Mutating a minibinder against a Chloroflexota ATP-binding protein

The target, an ATP-binding protein from Chloroflexota or possibly one domain of it: MPGNLRGQLEEARRRREVEQREFERQQAALHNGDIARGVHQRILIVGPCASGKSALVEALRQQGYNAHSAAQEHSHVKTMWLMNKPSHLIYLEVGIEAIKRRRNISWGAEYLQEENLRLAHARVHADCIINTDNLTPEQVVARALTFLHEAGLRE

The 89-residue starting binder: MIRYDIEELLAALRKYLAELKRELDEAPEYDDDLEDQYNFVENIAEIIEDGEAEYFLNEDEWEDLAIDMAEITADNEELQDQFIEVFLQ

Modelled complex:
């Protein structure tokens, strides 16, 4: 009885459709910050050079969060940060005067503007924006923790 | 973008990361250009190692990423040629 090919093809198509919807649901949940606990949630930090991304990542990791940074400021692919599959996105802002106080840099405001352009897509989608100009590293960490606790994430 | 080519690129990226790490460890003082190189390449290697990068980027975006990588690895002509062979053919 060889008459089952149409059913097999329809079942295969249904499986692919189910797999596609599941993938899309998973991506939406990661982006929208659905139900999660800190260690299993990928928290992504972005911002221009000298914004303090590495320090914040390390501090959050010490608190038990699955924190990472992305080098979005160096990429012309505006959506590169999404390839990190974050559940939550924290954006660190910094102005040129604050950078000059922190680092002996060879570049100026025009280069920072270029980095900000590369970061624009991430900034629009950030779940939390922290302006670091007049904050100590500890104050930046406190702001990030407040956000994460309000989002239902903890160590 | 062919998954086989991505695996060869990952191997090249890991080799380059090891070289950058050695240079960072041996640097007599902080070198933010070298740190930026390391961080960018490491981030790209992590994304490629995930194995799903092809689902997030179209051909034009892969070309742009390859250009980004060529710019950040301008100090390594052999690696730059490898990027060009993989991404710009």

The site centred on a target loop running from Ala70 to Val77, followed by Met83, Asn84 and Lys85. Binder helix 2 lay along it, with Phe40 against the loop and Ile47 against Met83. The binder's Asp50 and Glu52 paired with target Lys85, and its Asp68, in helix 4, hydrogen-bonded to target Ser75 and His76.

Nothing was tested at the bench: all structures and effects on binding came from computation. Each trial mutated the parent, meaning the best binder up to that point.

Trial 1. Aspartate 32 to glutamate, glutamate 46 to tyrosine and aspartate 60 to alanine raised predicted affinity. In helix 2, Asp32 had only grazed the target. The longer Glu32 formed a salt bridge with target Arg103, hydrogen-bonded to the Ala50 backbone and rested against Cys49. Tyr46 laid its ring against target Arg42 and Asn84, where glutamate had found no lasting partner, while position 60 stayed out of contact. Either helix 2 mutation could have supplied the gain, and all three were carried forward.

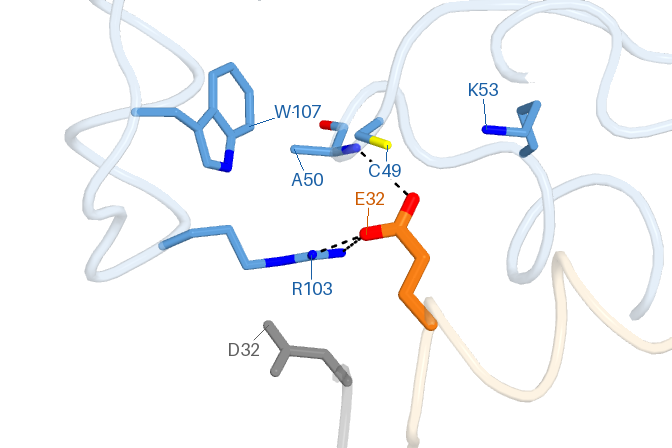
Aspartate 32 to glutamate near target Cys49, Ala50 and Arg103, with the old side chain gray, the new one orange and target residues blue. In every panel, a dashed line is a polar contact in that particular model; a bond that most other predictions lack is treated as absent in the text.

Trial 2. With phenylalanine 40 to tyrosine, tyrosine 46 to phenylalanine, aspartate 50 to lysine and aspartate 68 to arginine, the binder badly underperformed in silico. It could not be placed reliably, so its contacts were unknown. The charge reversals were plausible culprits: Asp50 had paired with target Lys85, which a lysine should repel, and arginine could not accept hydrogen bonds as Asp68 could at target Ser75 and His76. The parent stood.

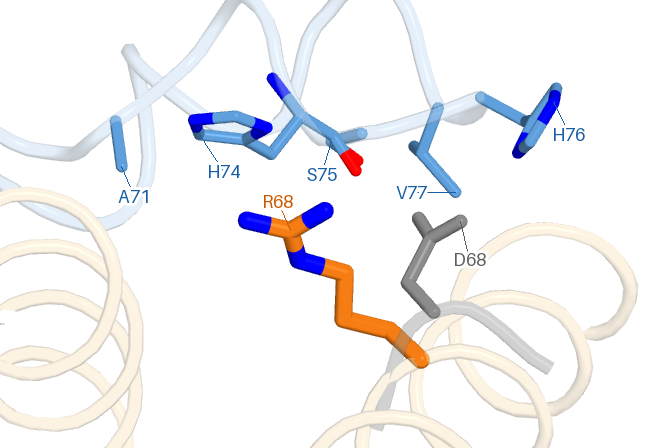
Aspartate 68 to arginine, superimposed on the parent's pose, near target Ser75 and His76.

Trial 3. Arginine 22 to lysine, glutamine 37 to alanine, phenylalanine 56 to tyrosine and asparagine 58 to aspartate gave higher predicted affinity. In helix 3, Phe56 had touched target Leu82 and Met83; Tyr56 kept Met83 and met Leu30 instead, so an aromatic ring still lay between greasy side chains. Asp58 sat against target Phe23 as asparagine had, and positions 22 and 37 stayed clear of the target. Tyr56 was the most visible change, though not isolated. This became the parent.

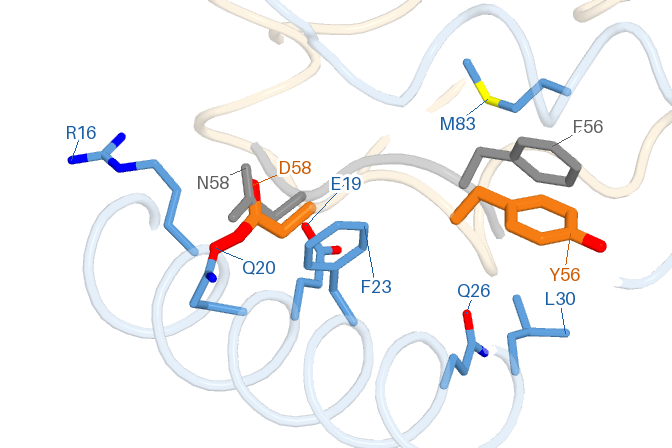
Phenylalanine 56 to tyrosine and asparagine 58 to aspartate, with target Phe23, Leu30 and Met83.

Trial 4. Predicted affinity fell sharply with tyrosine 46 to glutamine and alanine 60 to tyrosine. Gln46 lost the ring's contacts with target Arg42 and Asn84, and the salt bridge from binder Asp50 to Lys85 also disappeared. Tyr60 reached target Arg16, apparently without compensating. The result suggested that a broad, flat side chain mattered at 46, although the added bulk at 60 might have hurt too. Neither was kept.

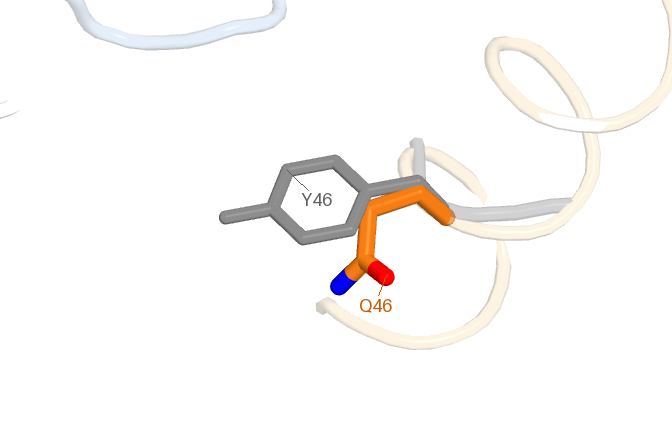
Tyrosine 46 to glutamine, with the parent superimposed on the new pose and no target residue near enough to draw.

Trial 5. Aspartate 50 to histidine, glutamate 61 to glutamine and glutamate 63 to aspartate underperformed the parent in silico. His50, lacking a negative charge, gave up the salt bridge to target Lys85. In helix 4, Gln61 traded contact with target Val77 for a hydrogen bond to Gln27, and position 63 touched nothing steadily in either form. The lost ion pair seemed the likeliest cost, and the set was dropped.

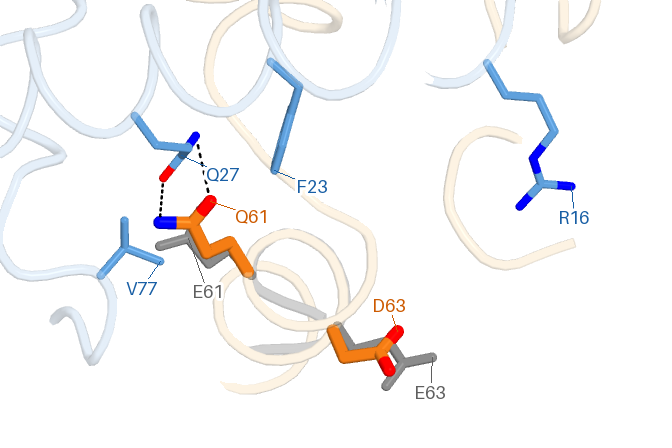
Glutamate 61 to glutamine and glutamate 63 to aspartate, with target Arg16, Phe23, Gln27 and Val77.

Trial 6. Glutamate 35 to leucine, asparagine 43 to serine, alanine 53 to glutamine and glutamate 71 to valine lowered predicted affinity greatly. Ser43 preserved asparagine's contact with target Ala70 and its hydrogen bond to Asn84, while positions 53 and 71 had been marginal already. Leu35, however, only brushed target Ser54, which glutamate had lain against. The binder moved, and its Tyr30 also left Ser54. Leucine may have suited that polar spot poorly, but the parent was retained without a clear culprit.

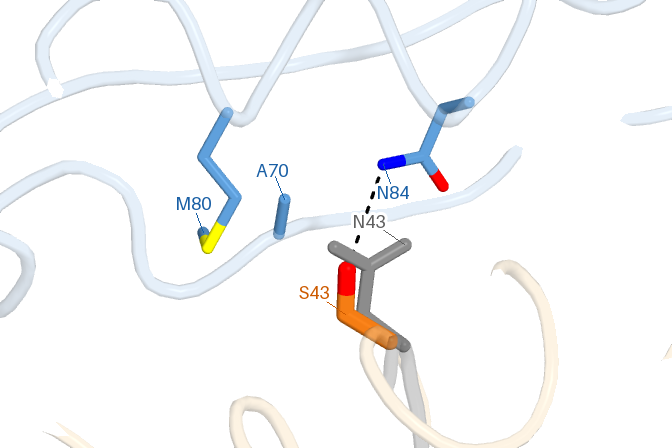
Asparagine 43 to serine near target Ala70, Met80 and Asn84, with the parent overlaid on the new pose.

Trial 7. Tyrosine 30 to isoleucine, isoleucine 44 to valine and glutamate 59 to isoleucine brought lower predicted affinity. From its loop, Tyr30 had leaned on target Ser54 and hydrogen-bonded to it; isoleucine, shorter and without a hydroxyl, did neither. Ile59 lost glutamate's contact with target Arg16, and Val44 lost a faint one with Met80. Each mutation removed something, so the cost could not be apportioned. All were discarded.

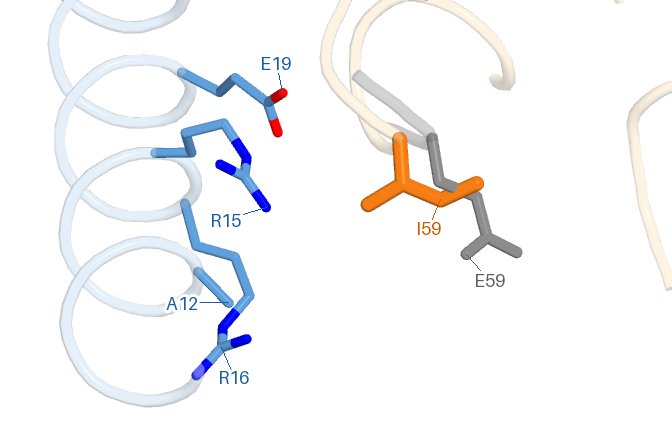
Glutamate 59 to isoleucine beside target Arg15, Arg16 and Glu19.

Trial 8. Glutamate 61 to histidine, leucine 65 to arginine and aspartate 68 to tyrosine left the binder far behind its parent in silico. New contacts did form along helix 4: His61 hydrogen-bonded to target Thr79, and Arg65 moved from target Val77 to Met80 and Met83. But Tyr68 merely rested on target His74, abandoning aspartate's hydrogen bonds to Ser75 and His76, and the binder sat differently. Those bonds probably needed a compact acceptor, and a charge beside methionines may have added to the cost. The parent was unchanged.

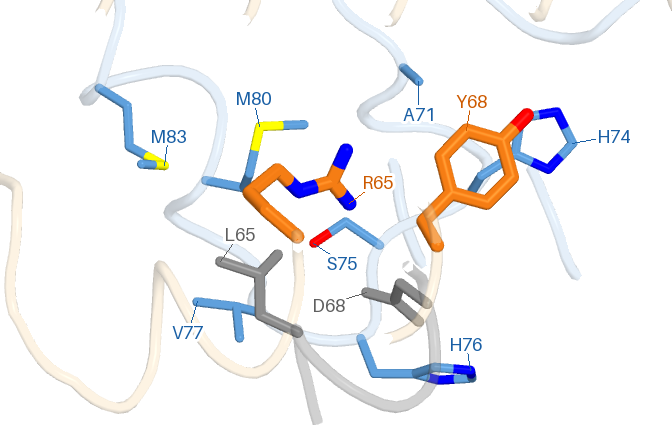
Aspartate 68 to tyrosine and leucine 65 to arginine, with target His74, Ser75, His76, Val77, Met80 and Met83.

Trial 9. Tyrosine 55 to phenylalanine and isoleucine 72 to glutamine outperformed the parent in silico. The local contacts did little to explain it. Tyr55 had rested on target Gln26, whereas Phe55 only skimmed Phe23, Gln26 and Gln27, and Gln72 touched target His74 as isoleucine had. The benefit may have been indirect, since binder Tyr56 gained contact with target Ile35 and binder Glu61 a hydrogen bond to His31. Both mutations were carried forward.

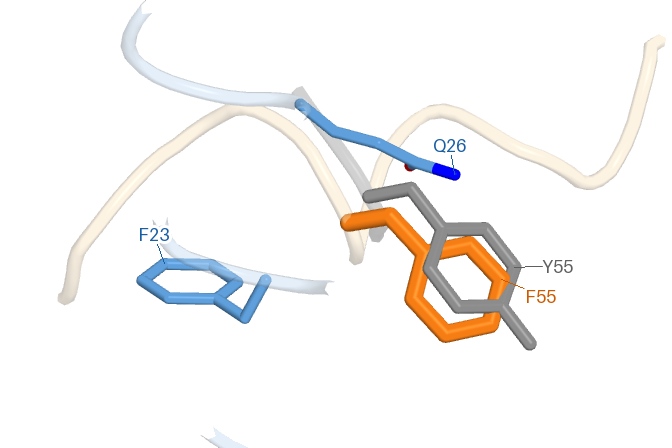
Tyrosine 55 to phenylalanine beside target Phe23 and Gln26.

Trial 10. Isoleucine 47 to leucine, aspartate 50 to alanine, phenylalanine 55 to glutamine and glutamine 72 to glutamate produced a large drop in predicted affinity. Leu47 still met target Met83, but Ala50 could not pair with Lys85. Gln55 and Glu72 made only glancing contacts. The binder was displaced, and its Asn39, Asn43 and Tyr46 each lost a contact, as though helix 2 had lost an anchor. None was adopted.

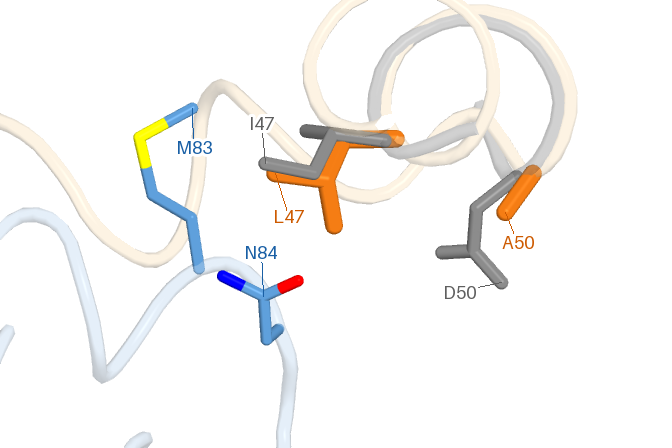
Isoleucine 47 to leucine and aspartate 50 to alanine near target Met83 and Asn84, with the parent overlaid on the new pose.

Trial 11. Predicted affinity was lower with glutamate 32 to tryptophan, glutamate 42 to glutamine, tyrosine 46 to phenylalanine and aspartate 58 to glycine. Trp32 lay against target Arg103 but lost the salt bridge and the bond to the Ala50 backbone, suggesting that bulk could not replace a carboxylate. Phe46 kept target Arg42 while exchanging Asn84 for His68, and positions 42 and 58 lost faint contacts. The binding position changed too, and the parent remained.

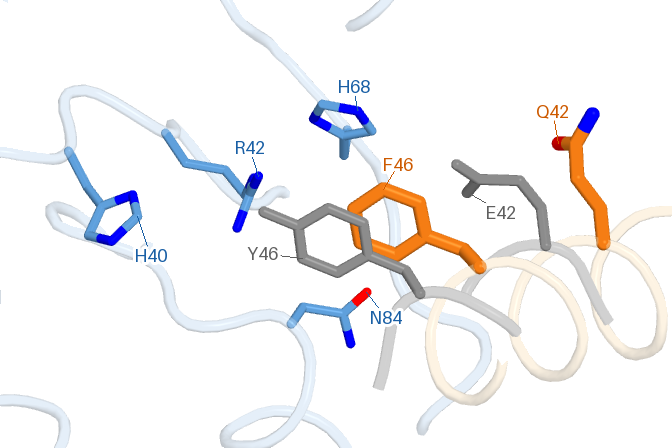
Tyrosine 46 to phenylalanine and glutamate 42 to glutamine, with target Arg42, His68 and Asn84.

Trial 12. Asparagine 43 to aspartate and aspartate 64 to glutamine underperformed in silico. Both gained contacts: Asp43 added target Met80 and a hydrogen bond to the Ala71 backbone, and Gln64 touched target Val77 as well as His76. Yet the binder resettled, and its Glu32 lost Cys49 and the Ala50 backbone. Local gains seemed to have come at the expense of the fit farther along the helix, and the pair was dropped.

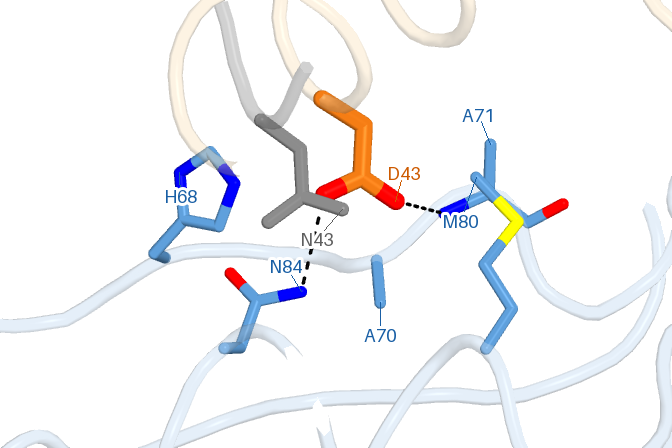
Asparagine 43 to aspartate among target Ala70, Ala71, Met80 and Asn84.

Trial 13. Asparagine 43 to serine, this time with glutamate 52 to aspartate, reduced predicted affinity. Ser43 again kept target Ala70 and Asn84. Asp52 retained its charge but lost the salt bridge to target Lys85, probably because it was one methylene too short. Binder Tyr56 also came off target Met83. Serine could not be cleared of a share in the loss, and neither mutation was kept.

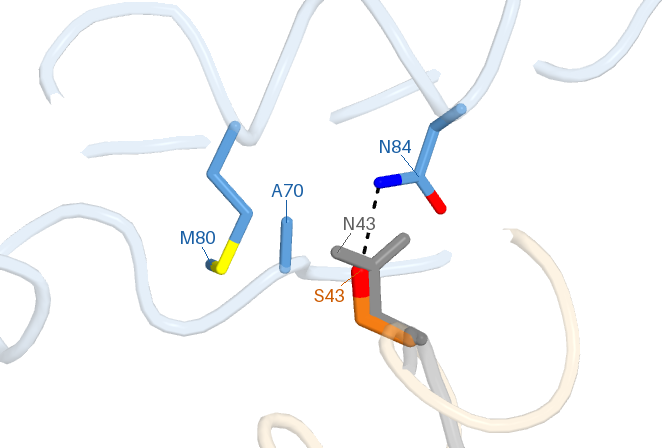
Asparagine 43 to serine, with target Ala70, Met80 and Asn84.

Trial 14. Aspartate 50 to asparagine, glutamate 54 to glutamine, aspartate 64 to isoleucine and leucine 65 to glutamine gave much lower predicted affinity. Asn50 had aspartate's shape but no longer engaged target Lys85, which pointed to charge as the requirement. Gln54 lost a slight touch on target Phe23, and binder Tyr56 left Leu30 and Ile35. Ile64 added target Val77 and Gln65 a hydrogen bond to Ser75, but these did not rescue the variant, which was set aside.

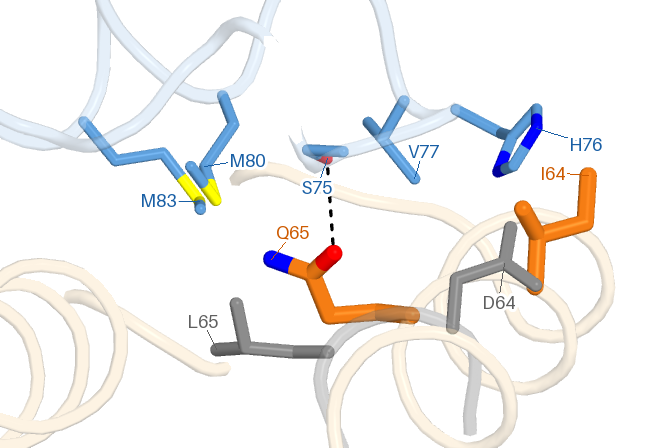
Leucine 65 to glutamine and aspartate 64 to isoleucine, with target Ser75, His76 and Val77.

Trial 15. With glutamate 32 to leucine and glutamate 61 to serine, predicted affinity dropped steeply. Leu32 only grazed target Cys49 and Trp107, forfeiting the Arg103 salt bridge and the Ala50 hydrogen bond. The short Ser61 touched target Val77 but no longer bonded to Gln27 and His31. The binder changed position, plausibly because two separate polar anchors had gone at once. Both mutations were rejected.

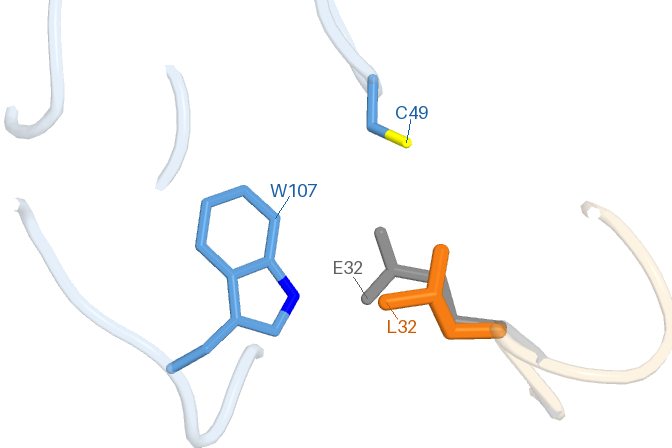
Glutamate 32 to leucine near target Cys49 and Trp107, with the parent superimposed on the new pose.

The best binder was the one from trial 9, which combined the mutations of trials 1, 3 and 9. It far outperformed the start in silico, and its interface was modelled with confidence.

Its sequence: MIRYDIEELLAALRKYLAELKKELDEAPEYDEDLEDAYNFVENIAYIIEDGEAEFYLDEAEWEDLAIDMAEQTADNEELQDQFIEVFLQ

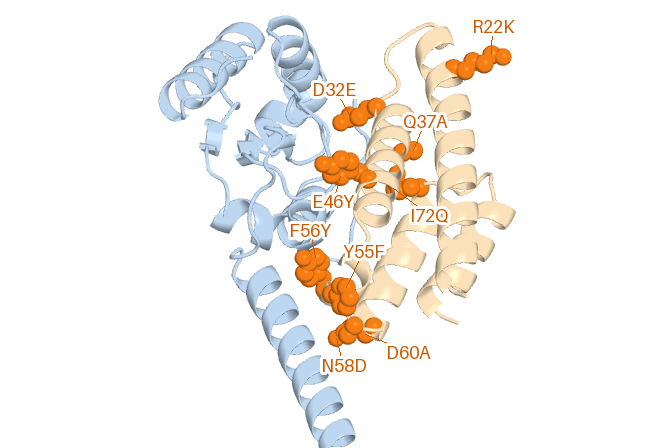
The whole final complex, with the target pale blue, the binder pale orange and side chains that differ from the start as orange spheres.

Because mutations always came in groups, the lessons for single positions were inferences. The predictions favored acidic anchors of the right length on the binder: Glu32 at target Arg103 and the Ala50 backbone, Asp50 and Glu52 at Lys85, Asp68 at Ser75 and His76, and Glu61 at Gln27 and His31. They favored binder tyrosines at 30, against target Ser54; at 46, against Arg42 and Asn84; and at 56, among Leu30, Ile35 and Met83. In the centre, they retained the binder's hydrophobic Phe40, Ile47, Leu57 and Leu65 over target Ala71, Met80, Met83 and Val77, with neutral Asn43 bonding to Asn84. They argued against neutralizing, reversing or shortening the acidic anchors, against giving up those tyrosines, and against new local contacts that pulled the binder away from its existing ones.